# Editing a minibinder against a CRM domain-containing protein

The target is a CRM domain-containing protein from Tissierellia.

Target sequence: MITSKERAFLKSKLNTMKPSMRIGKDGIKEETLKAIDLYLNKNEIMKIQILNNSDVEVMELFGELEEKLGVEFLAKLGSNLSIYRKSEKNKLLHEFEK

Starting binder: MSAARRRVAVGNPAVERLIRRFARPIARRRPVPLDRIRVGLVRGLEGELSLFMSARPESPDAKAQRKAAQRLMERLAPGYLEEVRRALRAAR

In silico complex, binder last:
């Protein structure tokens, strides 16, 4: 469970993040899923922008990522989706547990 | 394990029943078996509630069916979200 301090930290970090991935006309492919998986293993948190030329909806994207990669929802803002997945190697939130 | 923590997995039977009841009409309007569609509720960092659907990619047209169901759910979601909010307040 994310604590109030962890919540405030994540909000602050997300406000300054630029999208690390953009989803366009081609949508979500297996290569896309692999790239998201690797990014989350390294960073735990990710912001994805859905471009205007895409027919993918933000919550549709989340549903597929939740099913296939086990991601957690952090935020939806316009066409941006922010997600979290715990990484045993590179724990972002671990710094708040001690 | 972490994915379940972000869902509104509140242990509230009324909320769980609402989620299942909301998904059933969507599945019946599309030729996607009900057991292939999950409707989930998530809470964002600002406390906002959002609905999502997850469908298993077991057939060639599952992606198209998920898209159609998601669009229908978004059209219906305002009323559903208000019912969920009411159920959460009543459980306090």

All structures and changes in binding described here are computed, and none is confirmed by measurement.

## Arg6Lys, Val42Phe and Lys67Glu

In the starting binder, our first parent, Arg6 forms a salt bridge with target Glu72, Val42 rests against target Phe62 and Phe73, and Lys67 pairs with target Asp55 and Glu60. Carrying these edits, the modelled complex appears less stable than the parent's.

No reliable placement emerges for the binder. Putting glutamate beside acidic residues plausibly causes repulsion, though any of the edits could contribute.

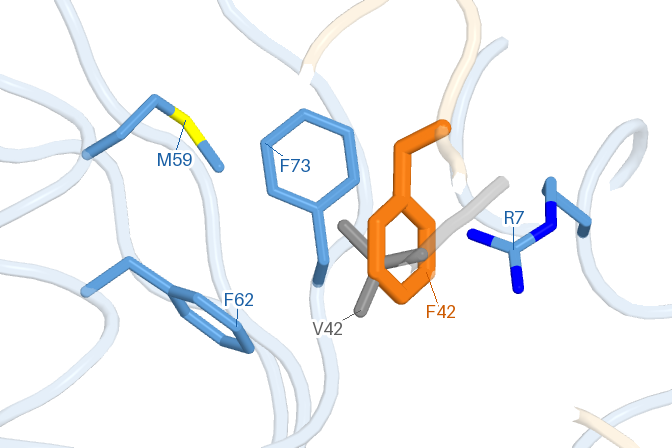
Val42Phe, with the old side chain gray, the new one orange, and target Arg7, Met59, Phe62 and Phe73 blue. Here and below, any dashes link polar atoms that lie close in one sampled model; the description keeps to bonds found in a majority of the models.

## Val42Phe, Gly44Val and Arg66Tyr

On the binder's first strand, Val42 meets the target's phenylalanines and Gly44 grazes target Arg7, Phe73 and Leu74. On its second helix, Arg66 pairs with target Glu64. With these edits, the binder is predicted to bind less tightly.

Its position is uncertain. The bulkier strand may crowd the target, and tyrosine cannot replace arginine's charge.

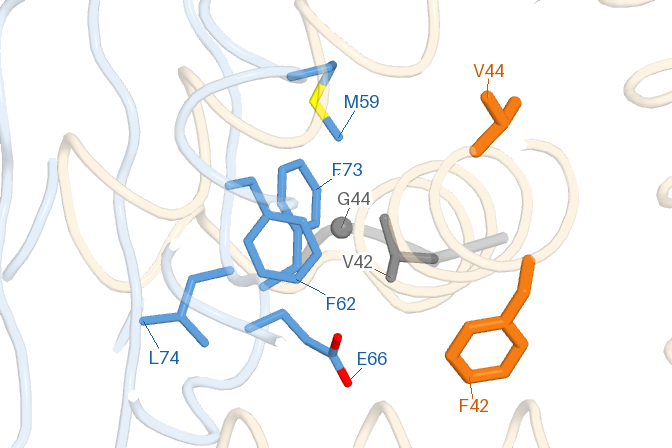
Val42Phe and Gly44Val, laid onto the earlier pose near target Phe62, Phe73 and Leu74.

## Leu45Pro and Gln70Phe

Binder loop residue Leu45 nestles among target Arg7, Leu10, Lys11 and Leu74, sharing a backbone hydrogen bond with Leu74. Binder Gln70 touches target Met59 and Glu60. Both are replaced, and predicted binding suffers.

The new contacts cannot be trusted. Proline restricts the backbone and lacks an amide hydrogen, so it may disturb the loop's fit, but its effect is not isolated.

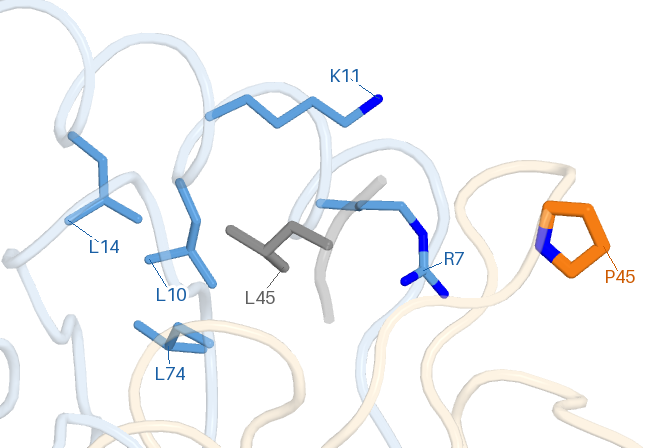
Leu45Pro, laid onto the earlier pose among target Arg7, Leu10, Lys11 and Leu74.

## Ala3Ser and Ser54Val

Binder Ala3 lightly brushes target Glu66, while Ser54, on the binder's second strand, hydrogen-bonds to target Glu67. Relative to the parent, this design is expected to bind better.

Ser3 makes no lasting contact, and Val54 settles against target Gly63. Glycine leaves room on a helix surface that valine could fill, although the edits are not tested separately. Both carry forward.

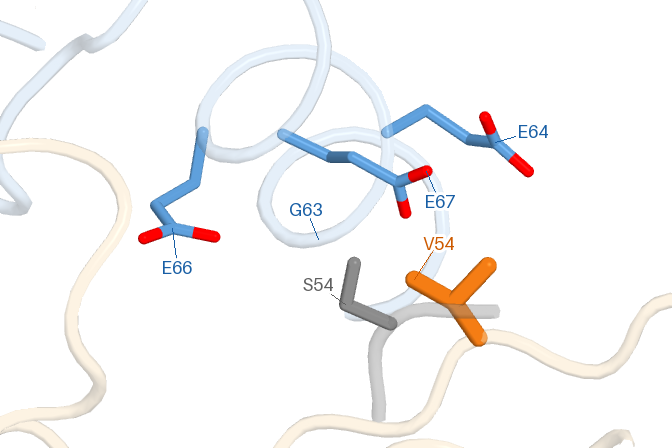
Ser54Val beside target Gly63, Glu64, Glu66 and Glu67.

## Met53Arg, Arg56Lys and Gln70Tyr

In the new parent, Gln70 leans on target Glu60, which Met53 only skims. Binder Arg56 forms salt bridges with target Glu64 and Glu67, close to the like charge of target Lys68. This variant's predicted binding falls far short of the parent's.

No dependable arrangement is found. Lysine may bridge the glutamates less well than arginine's broad charged tip, but the cause remains open.

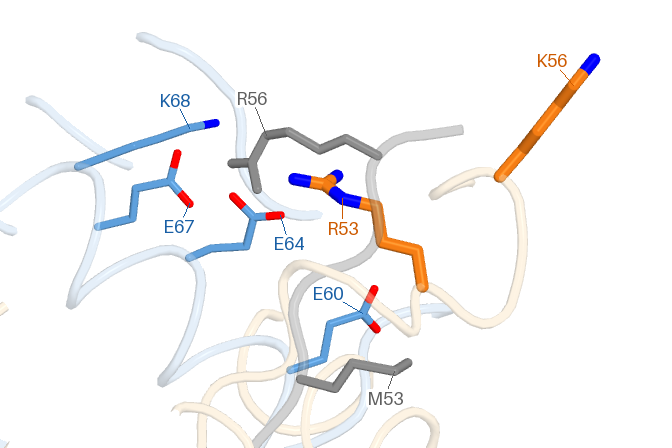
Arg56Lys and Met53Arg, laid onto the earlier pose near target Glu60, Glu64, Glu67 and Lys68.

## Ala4Glu and Phe52Tyr

Binder Ala4 has no consistent partner, whereas Phe52 lies against target Met59, Phe62 and Gly63. Carrying both edits, the complex is computed to be less stable than the parent's.

Glu4 stays unengaged, Tyr52 keeps the same neighbours, and binder Arg56 gains packing against target Glu67. These contacts do not explain the decline, though tyrosine's hydroxyl may be costly to bury in a greasy patch.

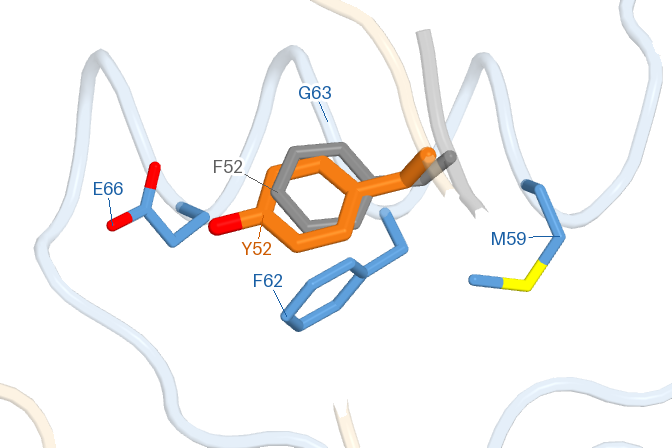
Phe52Tyr beside target Met59, Phe62, Gly63 and Glu66.

## Arg38His and Glu46Trp

Binder Arg38 pairs with target Glu66 and Glu67 and hydrogen-bonds to the backbone of target Gly63. Binder Glu46 pairs with target Lys11. With these edits, the modelled binder appears to hold on far less tightly.

It finds no convincing position. Histidine is short and usually neutral, and tryptophan is uncharged, so both edits probably sacrifice salt bridges.

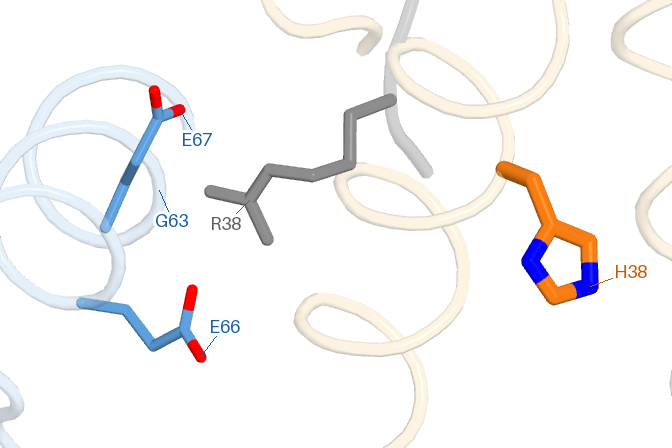
Arg38His, laid onto the earlier pose near target Gly63, Glu66 and Glu67.

## Ser50His

Ser50, on the binder's second strand, touches target Met59. It becomes histidine, and what follows is weaker predicted binding.

His50 reaches target Met59, Phe73 and Lys76, and binder Arg7 gains packing against target Glu66. On the binder's second helix, however, Lys67 loses its salt bridge to target Asp55, Gln70 shifts from target Glu60 to Glu57, and Glu74 loses its packing there. Those changes may outweigh the local gain.

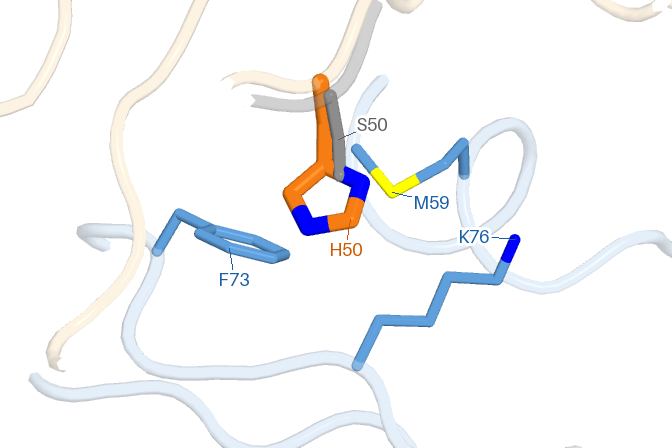
Ser50His beside target Met59, Phe73 and Lys76.

## Arg5Gln, Leu45Tyr and Glu74Asp

Binder Arg5 grazes target Glu66 and Glu67, Leu45 occupies the site around target Leu10 and Leu74, and Glu74 sits against the similarly charged target Glu57. Relative to the parent, this design is predicted to bind far worse.

Its placement is unreliable. Tyrosine may be too large for leucine's site, though the other edits could share the blame.

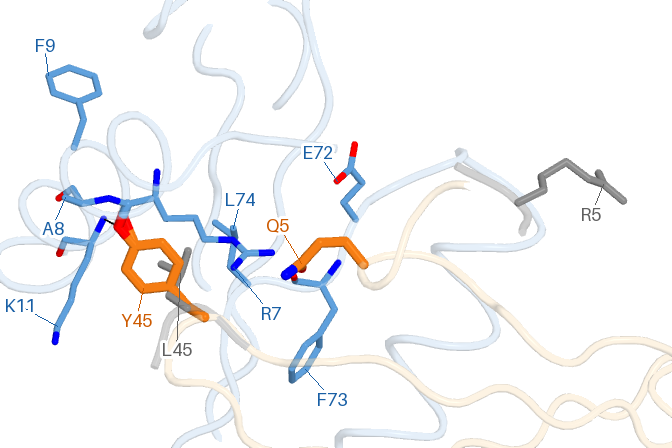
Leu45Tyr and Arg5Gln, with target residues including Arg7, Lys11, Glu72 and Leu74.

## Val42Glu, Arg43Asn and Leu45Asp

Binder Val42 and Leu45 cover nonpolar surface around target Phe62, Phe73 and Leu74, while Arg43 just reaches target Arg7 and Phe73. In computed binding, this variant underperforms the parent by a wide margin.

No clear binding arrangement emerges. A likely reason is that acidic side chains give up water reluctantly and gain little from hydrophobic neighbours.

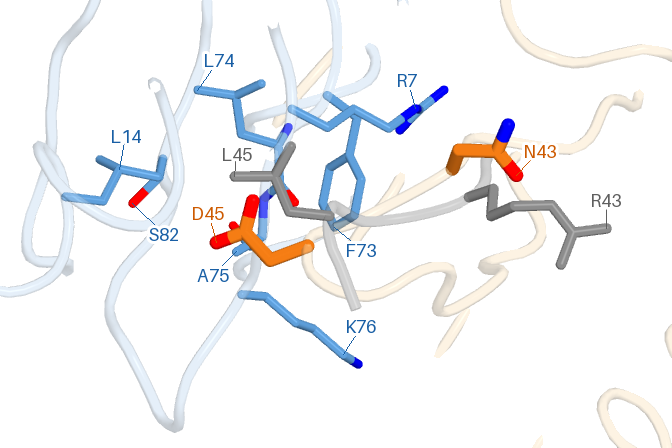
Leu45Asp and Arg43Asn, laid onto the earlier pose near target Arg7, Leu14, Phe73 and Leu74.

## Ser3Ala, Ser50His and Ser59Gly

Binder Ser3 and Ser59 sit in loops without lasting target contacts, and Ser50 touches target Met59. Carrying these edits, the modelled complex appears more stable than the parent's.

The restored Ala3 meets target Gly70, His50 again reaches target Met59, Phe73 and Lys76, and binder Arg6 gains packing against target Glu72. Gly59 has no steady partner.

Since Ser50His alone lowers predicted binding, its company matters. Perhaps a more flexible loop accommodates the histidine, or the contacts near the binder's N-terminus compensate for it. All three edits carry forward.

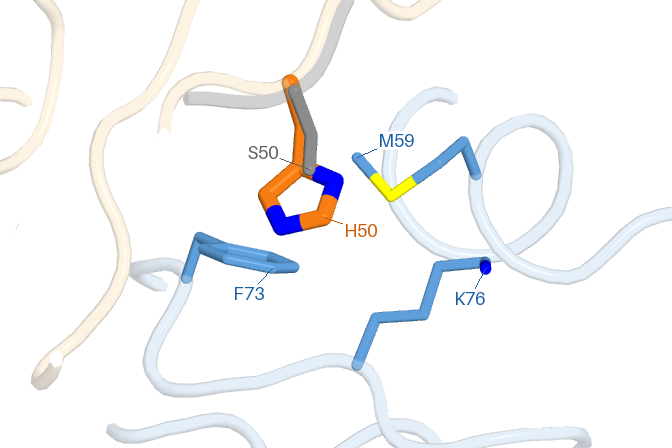
Ser50His with target Met59, Phe73 and Lys76.

## Arg66Lys

In this parent, binder Arg66 forms a salt bridge with target Glu60. With lysine there, the binder is expected to bind less tightly.

Lys66 keeps the bridge, but binder Arg6 loses its packing against target Glu72. The link is unclear, yet the result suggests that arginine's reach or shape matters as well as its charge.

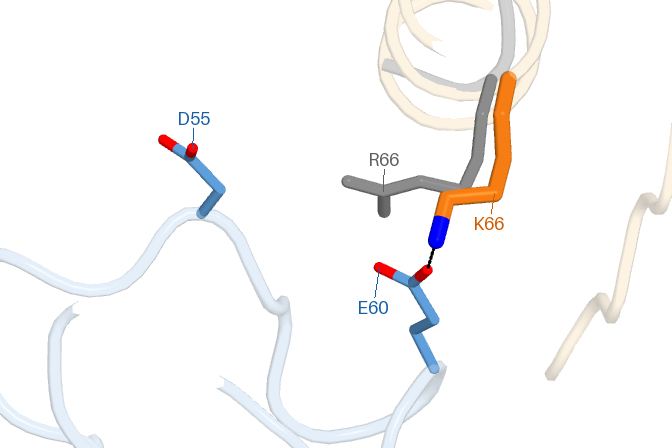
Arg66Lys near target Asp55 and Glu60.

## Arg7Lys, Glu46Ile and Gln70Ser

Binder Arg7 pairs with target Glu66, Glu46 pairs with target Lys11, and Gln70 rests against target Glu60. All three change, and predicted binding drops sharply.

The binder cannot be placed with confidence. Isoleucine cannot form a salt bridge and serine has little reach, so several losses may add up.

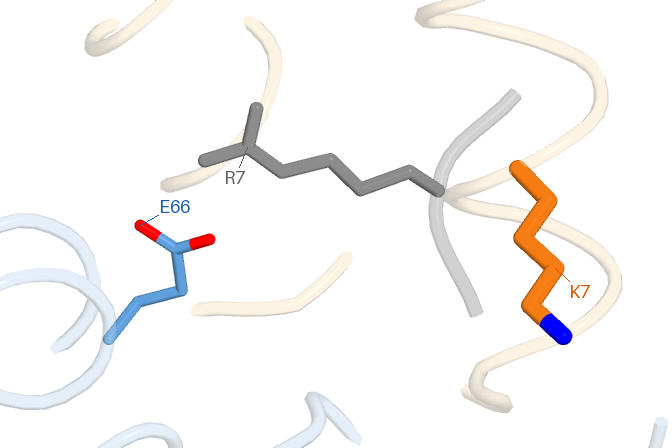
Arg7Lys, laid onto the earlier pose beside target Glu66.

## Val42Tyr

Binder Val42 sits against target Phe62 and Phe73. Relative to the parent, the tyrosine design is computed to bind far worse.

Tyr42 keeps both neighbours and adds a hydrogen bond to target Glu66, while binder Arg38 loses its bond to the backbone of target Gly63. The site seems to suit a compact nonpolar side chain, which also fits the earlier designs containing phenylalanine or glutamate here.

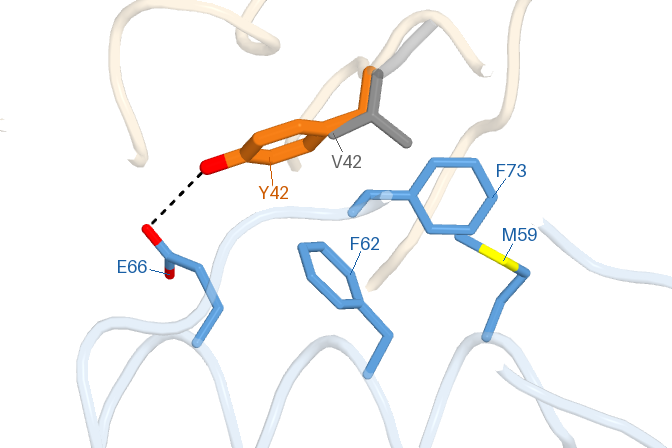
Val42Tyr among target Met59, Phe62, Glu66 and Phe73.

## Ala3Leu and Arg56Asn

Binder Ala3 touches target Gly70, and Arg56 bridges target Glu64 and Glu67. This variant's predicted binding trails the parent's.

Leu3 reaches target Ile2, Leu10 and Tyr84, and binder Ala4 adds a backbone hydrogen bond to target Glu72. But Asn56 only brushes target Glu67, binder Arg6 loses packing against target Glu72, and binder Lys63 loses its bridge to target Asp55. The lost salt bridges may be worth more than the added packing.

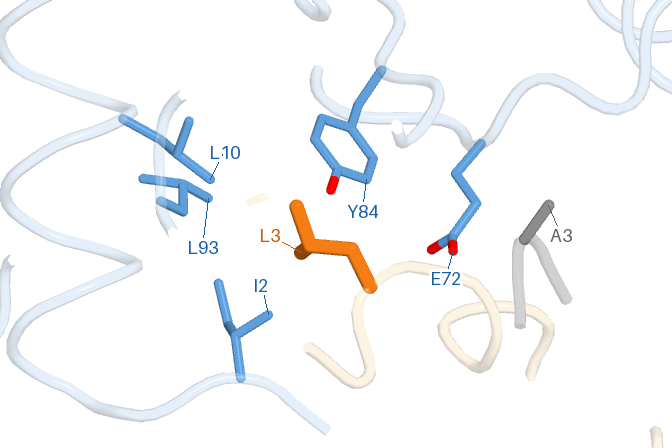
Ala3Leu near target Ile2, Leu10 and Tyr84, with the old binder laid onto the new pose.

## Pro25Glu

Pro25 lies in the binder's first helix and makes no sustained contact with the target. Carrying Pro25Glu, the complex is predicted to be more stable than the parent's.

Glu25 has no steady target partner either, but binder Arg66 gains a hydrogen bond to the backbone of target Asp55. Proline interrupts helical hydrogen bonding, so replacing it may steady the fold and help indirectly. The edit is kept.

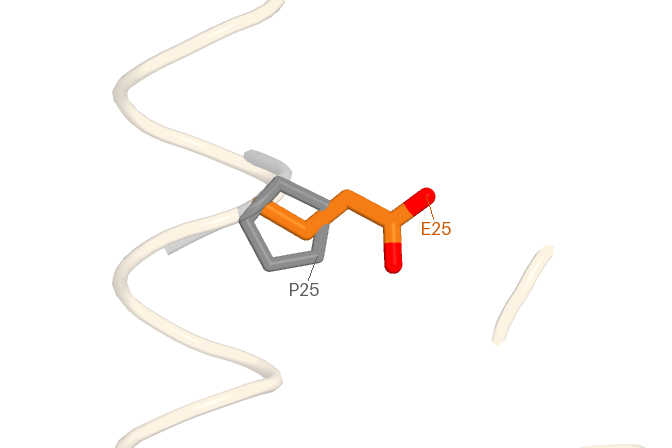
Pro25Glu, with no target residue close enough to be drawn.

## What the predictions favor

The best design overall combines Pro25Glu, Ser50His, Ser54Val and Ser59Gly. Its interface is confidently modelled, and its predicted binding is far better than the starting binder's.

Final binder: MSAARRRVAVGNPAVERLIRRFAREIARRRPVPLDRIRVGLVRGLEGELHLFMVARPEGPDAKAQRKAAQRLMERLAPGYLEEVRRALRAAR

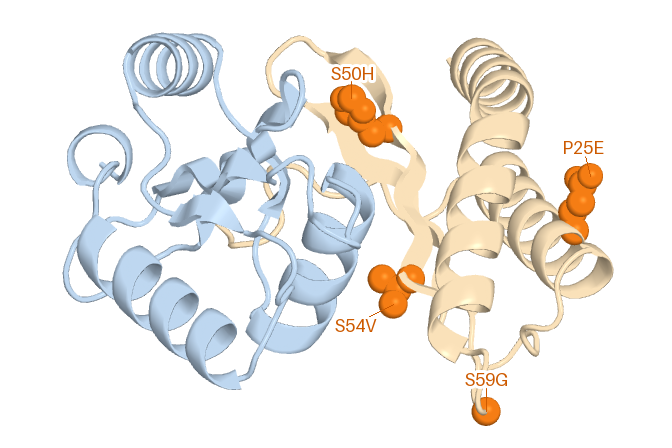
The final complex, with the target pale blue, the binder pale orange, and side chains that differ from the start as orange spheres.

The predictions favor a closely fitted nonpolar centre. On the binder, that means compact Val42 against target Phe62 and Phe73, Leu45 between target Leu10 and Leu74 with its backbone hydrogen bond intact, and Phe52 and Val54 along the target helix around Gly63.

Around that centre, they favor complementary charges. Binder Arg7, Arg38 and Arg56 serve the acidic patch of target Glu64, Glu66 and Glu67. Binder Lys63, Arg66 and Lys67 face target Asp55 and Glu60, while binder Glu46 answers target Lys11. Binder His50 is favored only alongside Ala3 and Gly59, and glutamate is preferred over proline in the helix at position 25.

The clearest things to avoid in the binder are tyrosine at 42 and lysine at 66, each tested alone. Combined edits also argue against replacing Leu45, adding a hydroxyl to Phe52, or giving up the surrounding salt bridges, even in exchange for more packing.